The starting design is a 64-residue minibinder that lays its first helix along a bacterial four-helix bundle protein, with its third helix adding contacts alongside.

Target sequence: MIFPSDERYALSDQLKRSANAIIANIAESHGRYAYKDKVRVLYIARGEIVETRSHLAVAYGRDYIKQSTFTDLNRRYTMLTQSLNLYIKNLQSK

Starting binder sequence: MSLKKVQKKLFKELIYTYQFTYNLSGDDDNEELKKFLEKLLKKIDNDDDDDDDDDEIFDLLKKI

Computed backbone of the complex, before any changes:
């Protein structure tokens, strides 16, 4: 799928930034020693998931992506959120 | 479920979701990134429960 207008490119860049930030914060949490600090950084990753979903909703609302694509990605990000929450709970049980 | 299994589940979901998101952005000539993500998924699937392997997987995640 392609975002050909200047506005589409700006939204695409915002989407890439927030999606990359999810990965970056999960990786950063590993470098934190205290489990409380790991969880704090993982909450930041959770916020980036919400921001990414917000960008997807705007893309859908502007007809840049089809409903089926939006539905599939929403499901993926819900599953990612669930996996992240499970990881956080496991860290907190330590 | 052990912390290691929970980590593995998270990493797989993260990489799958990132692949779908990245394909939306229209960068269709980044074959190097596609191959990297596929190799990373294979490494996660073959990972044993050794903590040293965790450090390697996290380091690879930083390179994305």
């Amino acid at each position: 799928m392609i975002f050909p207008s200047d506005e589409r490119y700006a939204l695409s860049d915002q989407l890439k930034r927030s999606a990359n930030a999810i990965i970056a914060n999960i990786a950063e949490s590993h470098g934190r020693y205290a489990y409380k600090d790991k969880v704090r950084v993982l909450y930041i990753a959770r916020g980036e998931i919400v921001e990414t979903r917000s960008h997807l909703a705007v893309a859908y609302g502007r007809d840049y992506i089809k409903q089926s694509t939006f539905t599939d990605l929403n499901r993926r990000y819900t599953m990612l959120t669930q996996s992240l929450n499970l990881y956080i709970k496991n860290l907190q049980s330590k | 479920m052990s912390l290691k299994k929970v980590q593995k589940k998270l990493f797989k979901e993260l990489i799958y979701t990132y692949q779908f998101t990245y394909n939306l952005s229209g960068d269709d000539d980044n074959e190097e990134l596609k191959k990297f993500l596929e190799k990373l998924l294979k490494k996660i699937d073959n990972d044993d429960d050794d903590d040293d392997d965790d450090d390697e997987i996290f380091d690879l995640l930083k390179k994305i």

The binder's Leu10 and Leu14 rest on a hydrophobic strip that includes the target's Ile23, Ile26, Leu80 and Leu84. Its Tyr18 and Thr21 hydrogen-bond to the target's Asn20 and Tyr77, respectively. All structures and effects here are computed, and none is measured experimentally. Each variant is built from, and compared with, the best design so far, called the template.

## Positions 24, 25 and 64

Is the Leu24Met, Ser25Gln, Ile64Val variant predicted to bind less well than the template? No, about as well, so the template stays. Met24 adds contact with the target's Ile65, and Gln25 hydrogen-bonds to its Ser12, but the shorter Val64 lets go of its Ile23. Gains and losses may cancel.

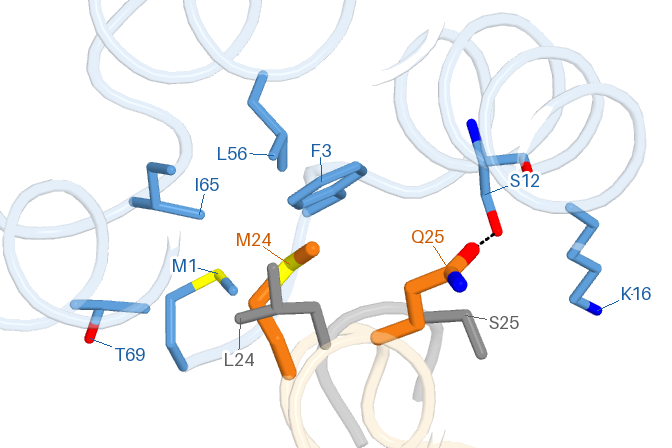
Leu24Met and Ser25Gln near the target's Ser12, Lys16 and Ile65, with old side chains gray, new ones orange and target residues blue. Here and below, any dashes link polar atoms that lie close in one sampled model; only those that persist from model to model count as bonds in the text.

## Position 21

If Thr21Tyr is introduced, does predicted binding go down? Yes, it drops. Thr21 touches the target's Leu15 and hydrogen-bonds to its Tyr77. Tyrosine keeps the Leu15 contact but bonds to the backbone of the target's Lys16 instead, which suggests that the smaller side chain is better placed.

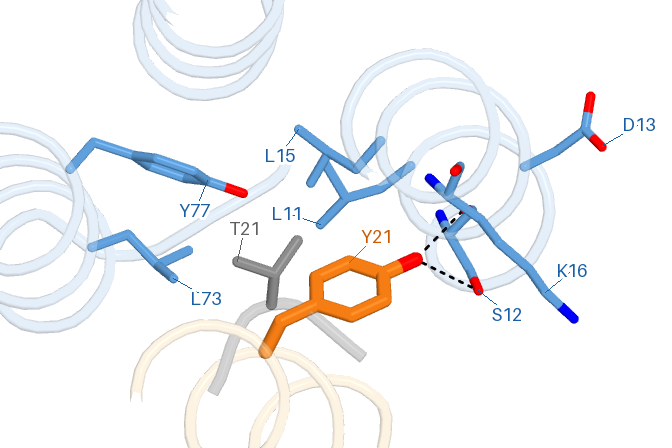
Thr21Tyr with the target's Leu15, Lys16 and Tyr77.

## Positions 7, 17 and 54

Do Gln7Val, Thr17Trp and Asp54His weaken the modelled interaction? Yes, greatly. Val7 cannot keep the hydrogen bond to the target's Tyr87. Trp17 leaves threonine's place against the target's Arg76, Tyr77 and Leu80 for Ala19, Thr52 and Leu56, and the binder's Thr21 loses its hydrogen bond. Position 54 remains marginal. Tryptophan's bulk is a plausible cause, though it is not isolated.

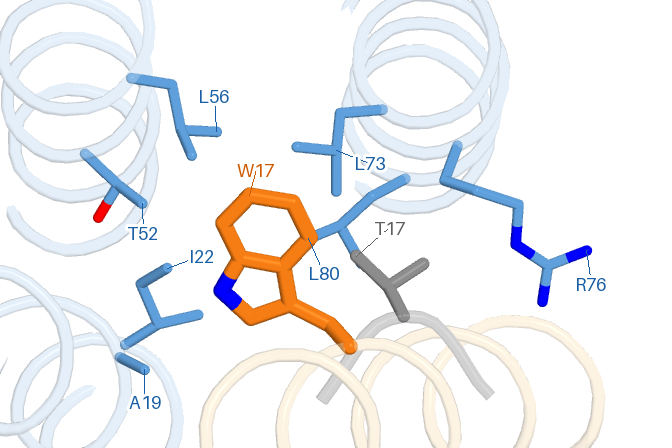
Thr17Trp with the target's Ala19, Thr52, Leu56, Arg76 and Leu80.

## Position 10

What does Leu10Asn do to predicted binding? It severely impairs it. Leucine nestles among the target's Ile26, Ser83, Leu84 and Tyr87, whereas the asparagine variant cannot be placed reliably. Burying a polar amide in this largely hydrophobic site is probably costly.

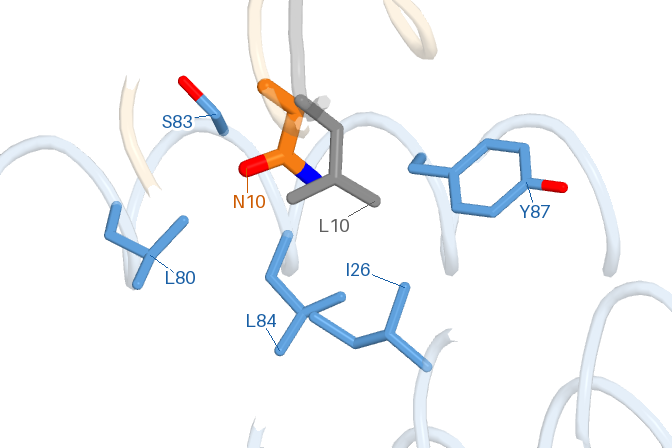
Leu10Asn with the target's Ile26, Ser83, Leu84 and Tyr87.

## Position 61

Is the Leu61Met variant predicted to be better, worse or the same? About the same, and it is not carried forward. On the third helix, methionine keeps leucine's contact with the target's Ile23 and also reaches Ile26, to no evident benefit.

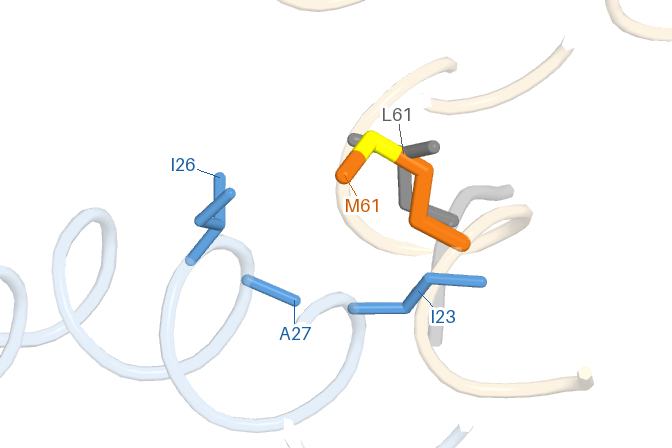
Leu61Met with the target's Ile23, Ile26 and Ala27.

## Position 27

Is the Asp27Thr variant expected to bind less well than the template? No, about as well, and the template stays. Either side chain at this loop position only grazes the target's Lys16, so the negative charge seems to contribute little.

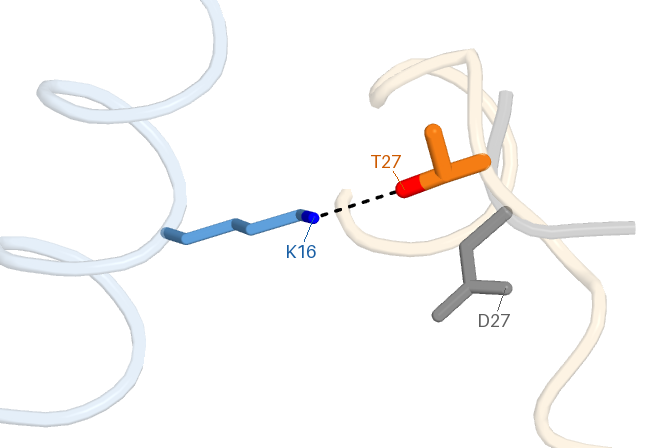
Asp27Thr beside the target's Lys16.

## Positions 7, 10 and 25

With Gln7Ile, Leu10Arg and Ser25Val, does predicted binding go down? Yes, it drops steeply, and no dependable bound arrangement emerges. Given the asparagine result, a charged arginine in leucine's hydrophobic site is the likeliest cause, although this variant cannot separate the substitutions.

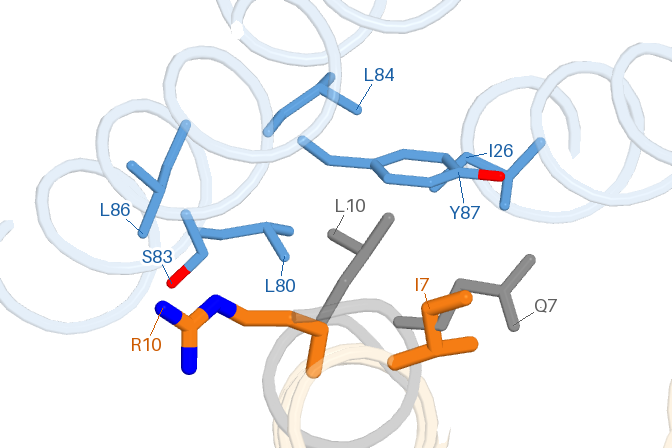
Leu10Arg and Gln7Ile with the target's Ile26, Leu84 and Tyr87.

## Position 3

Does Leu3Lys weaken the modelled interaction? No, it tightens, and this variant becomes the template. Near the start of the first helix, leucine touches the target's Tyr87, Asn90 and Leu91. Lysine retains only Asn90, and the binder's Gln7 loses its hydrogen bond to Tyr87. Lysine may suit a partly exposed edge, but the contacts do not explain the gain.

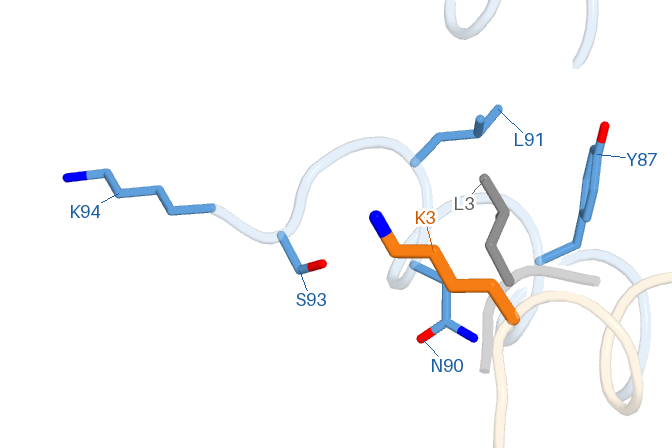
Leu3Lys with the target's Tyr87, Asn90 and Leu91.

## Position 10 again

What does Leu10Ser do to predicted binding? It impairs it badly, leaving the binder's placement uncertain. Serine is too small and polar to reproduce leucine's packing against the target's Leu84 and Tyr87. Asparagine, arginine and serine differ widely in size, so lost hydrophobic character is the likely common factor.

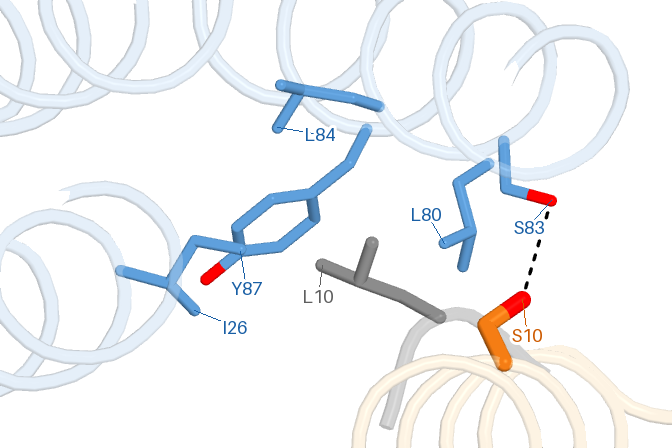
Leu10Ser with the target's Ile26, Ser83, Leu84 and Tyr87.

## Positions 14, 58 and 61

Is the Leu14Asp, Phe58Leu, Leu61Val variant predicted to be better, worse or the same? Far worse. Asp14 puts a charge among the target's Ile22, Ile23, Ile26 and Leu80, and a hydrogen bond to the Ile23 backbone probably cannot repay its burial. Leu58 gives up the ring's contacts with the target's Ile26 and His30, while Val61 still touches its Ile23. Any of these substitutions could contribute.

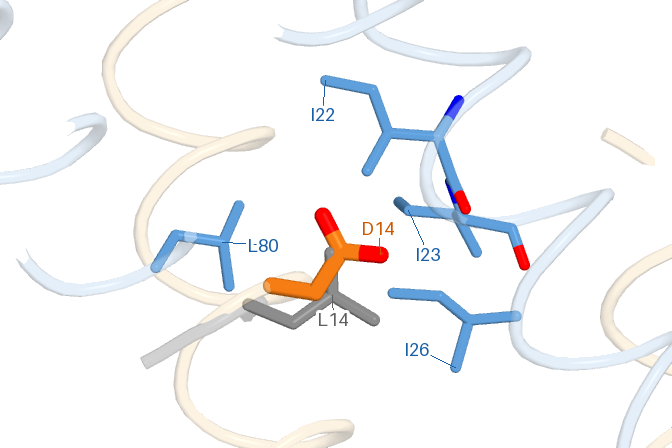
Leu14Asp with the target's Ile22, Ile23, Ile26 and Leu80.

## Positions 7, 11 and 61

Is the Gln7Asn, Phe11Tyr, Leu61Val variant predicted to bind less well than the template? Yes, much less well. Asn7 stays against the target's Tyr87. Tyr11 gains a hydrogen bond to the target's His30, while the binder's Asp55 loses its own. Val61 hardly reaches the target's Ile23. A loosened third helix could explain the result, but no substitution is singled out.

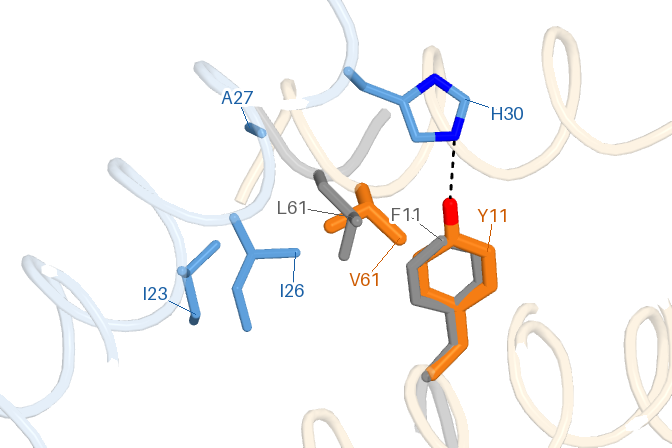
Leu61Val and Phe11Tyr with the target's Ile23, Ile26 and His30.

## Positions 13, 14 and 18

If Glu13Tyr, Leu14Arg and Tyr18Ile are introduced, does predicted binding go down? Yes, sharply, and the complex cannot be modelled with confidence. Tyr13 adds bulk near the target's Met79, Arg14 brings charge to the hydrophobic strip, and Ile18 lacks a hydroxyl for the target's Asn20. Charge at position 14 is again a suspect, without proof.

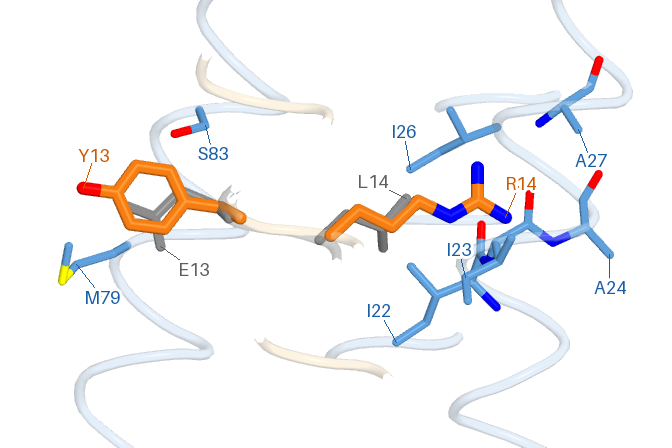
Leu14Arg and Glu13Tyr, overlaid on the template's pose, with the target's Ile23, Ile26 and Met79.

## Position 25

Does Ser25Val weaken the modelled interaction? No, it is essentially unaffected, and the template stays. Valine keeps serine's contact with the target's Lys16 and adds Leu15. The end of the first helix apparently accepts a small hydrophobic group without needing one.

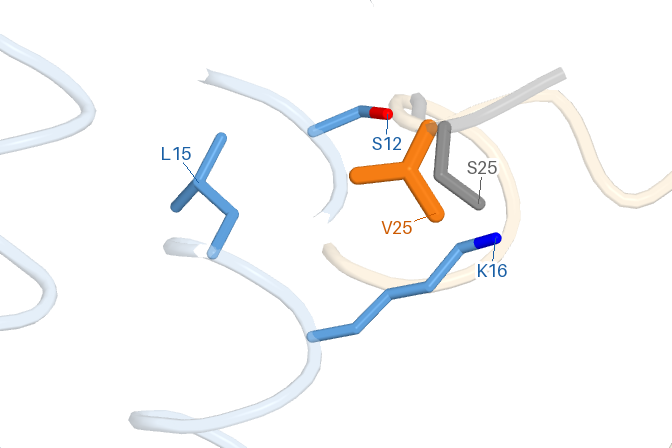
Ser25Val with the target's Ser12, Leu15 and Lys16.

## Positions 16, 18 and 24

What do Tyr16Phe, Tyr18Leu and Leu24Met do to predicted binding? They impair it. Phe16 stays on the fringe, and Met24 extends its contacts to the target's Leu15 and Leu56. Leu18 still meets the target's Ala19 and Ile23 but loses both packing and hydrogen bonding with Asn20. That loss is a plausible cause, since Met24 appeared earlier in a neutral combination.

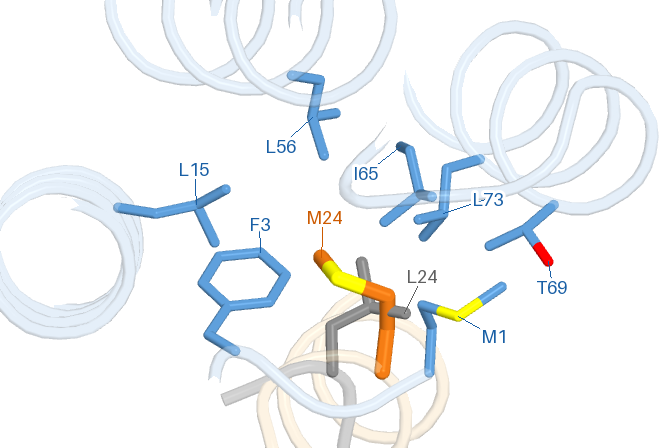
Leu24Met with the target's Leu15, Leu56, Ile65 and Leu73.

## Position 7

Is the Gln7Ile variant predicted to be better, worse or the same? About the same, so it is not kept. Isoleucine lies against the target's Tyr87, as glutamine does. With Gln7Ile and Ser25Val each tolerated alone, Leu10Arg looks more clearly responsible for their earlier joint result.

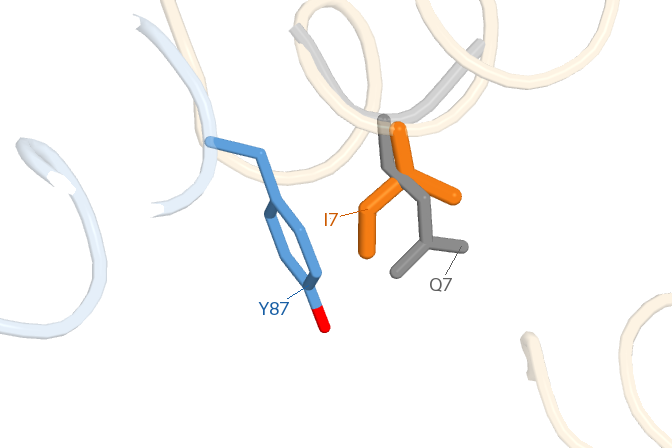
Gln7Ile beside the target's Tyr87.

## Positions 13, 16 and 25

Is the Glu13Ser, Tyr16Lys, Ser25Val variant predicted to bind less well than the template? No, it is predicted to bind better and becomes the template. Ser13 keeps contact with the target's Leu80 but leaves Met79. The binder's new Lys16 has no lasting partner, where tyrosine brushed the target's Arg76. Val25 meets the target's Ser12, Leu15 and Lys16, and its backbone hydrogen-bonds to Ser12. Because Ser25Val alone was neutral, the gain probably involves the other substitutions or the combination.

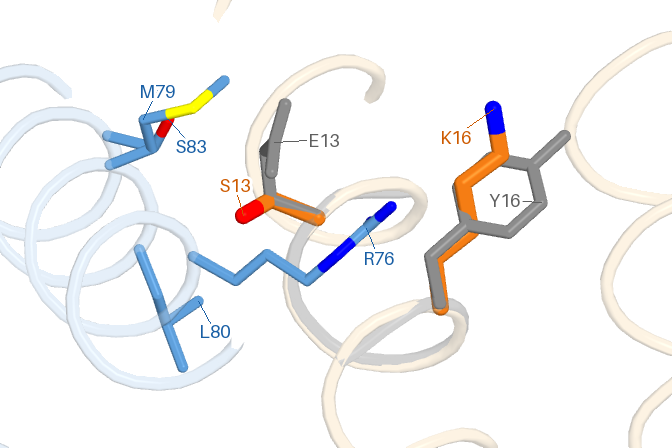
Glu13Ser and Tyr16Lys with the target's Arg76, Met79 and Leu80.

## Position 61 again

With Leu61Phe, does predicted binding go down? No, it goes up, and the substitution is kept. Phenylalanine touches the target's Ile23 just as leucine does, while the binder's Leu10 loses contact with the target's Ile26. The broad ring may cover Ile23 better than leucine or methionine, though the contacts alone do not show why it helps.

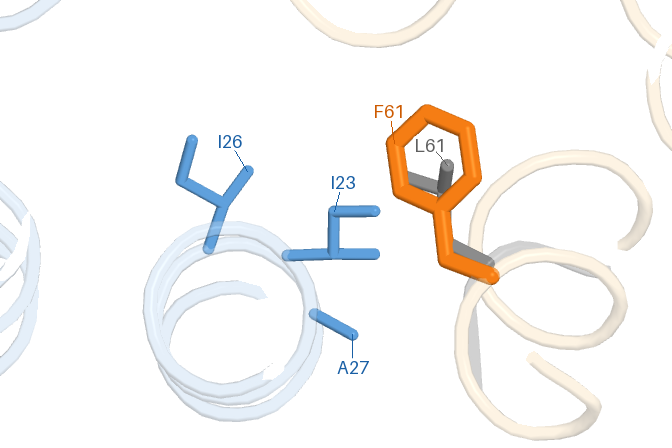
Leu61Phe with the target's Ile23, Ile26 and Ala27.

## What this target wants

The best design carries Leu3Lys, Glu13Ser, Tyr16Lys, Ser25Val and Leu61Phe. It has a confidently modelled interface and is predicted to bind far better than the starting design.

Final binder sequence: MSKKKVQKKLFKSLIKTYQFTYNLVGDDDNEELKKFLEKLLKKIDNDDDDDDDDDEIFDLFKKI

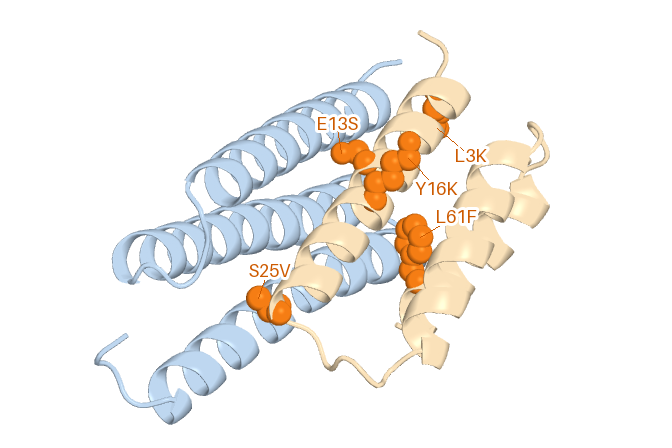
The final complex, with the target pale blue, the binder pale orange and side chains that differ from the start as orange spheres.

The predictions favor a hydrophobic core, with the binder's Leu10 against the target's Leu84 and Tyr87, and its Leu14 against the target's Ile22, Ile23, Ile26 and Leu80. The evidence is direct for position 10, but comes only from combined substitutions for position 14. Further along, they favor compact threonines at 17 and 21 beside the target's Tyr77, and a tyrosine at 18 that can hydrogen-bond to the target's Asn20. On the third helix, they favor phenylalanine at 61 over the target's Ile23. The best design also retains Phe58 and Asp55 against the target's His30.

The edges are more permissive. Lysine is favored at binder position 3, Ser13 and Lys16 help in combination with Val25, and positions 7, 25 and 27 tolerate some change. The predictions argue against polar or charged side chains at 10, a bulky ring at 21 and, less certainly, charge at 14, tryptophan at 17 and valine at 61. Extra contacts alone are a poor guide to predicted binding on this surface.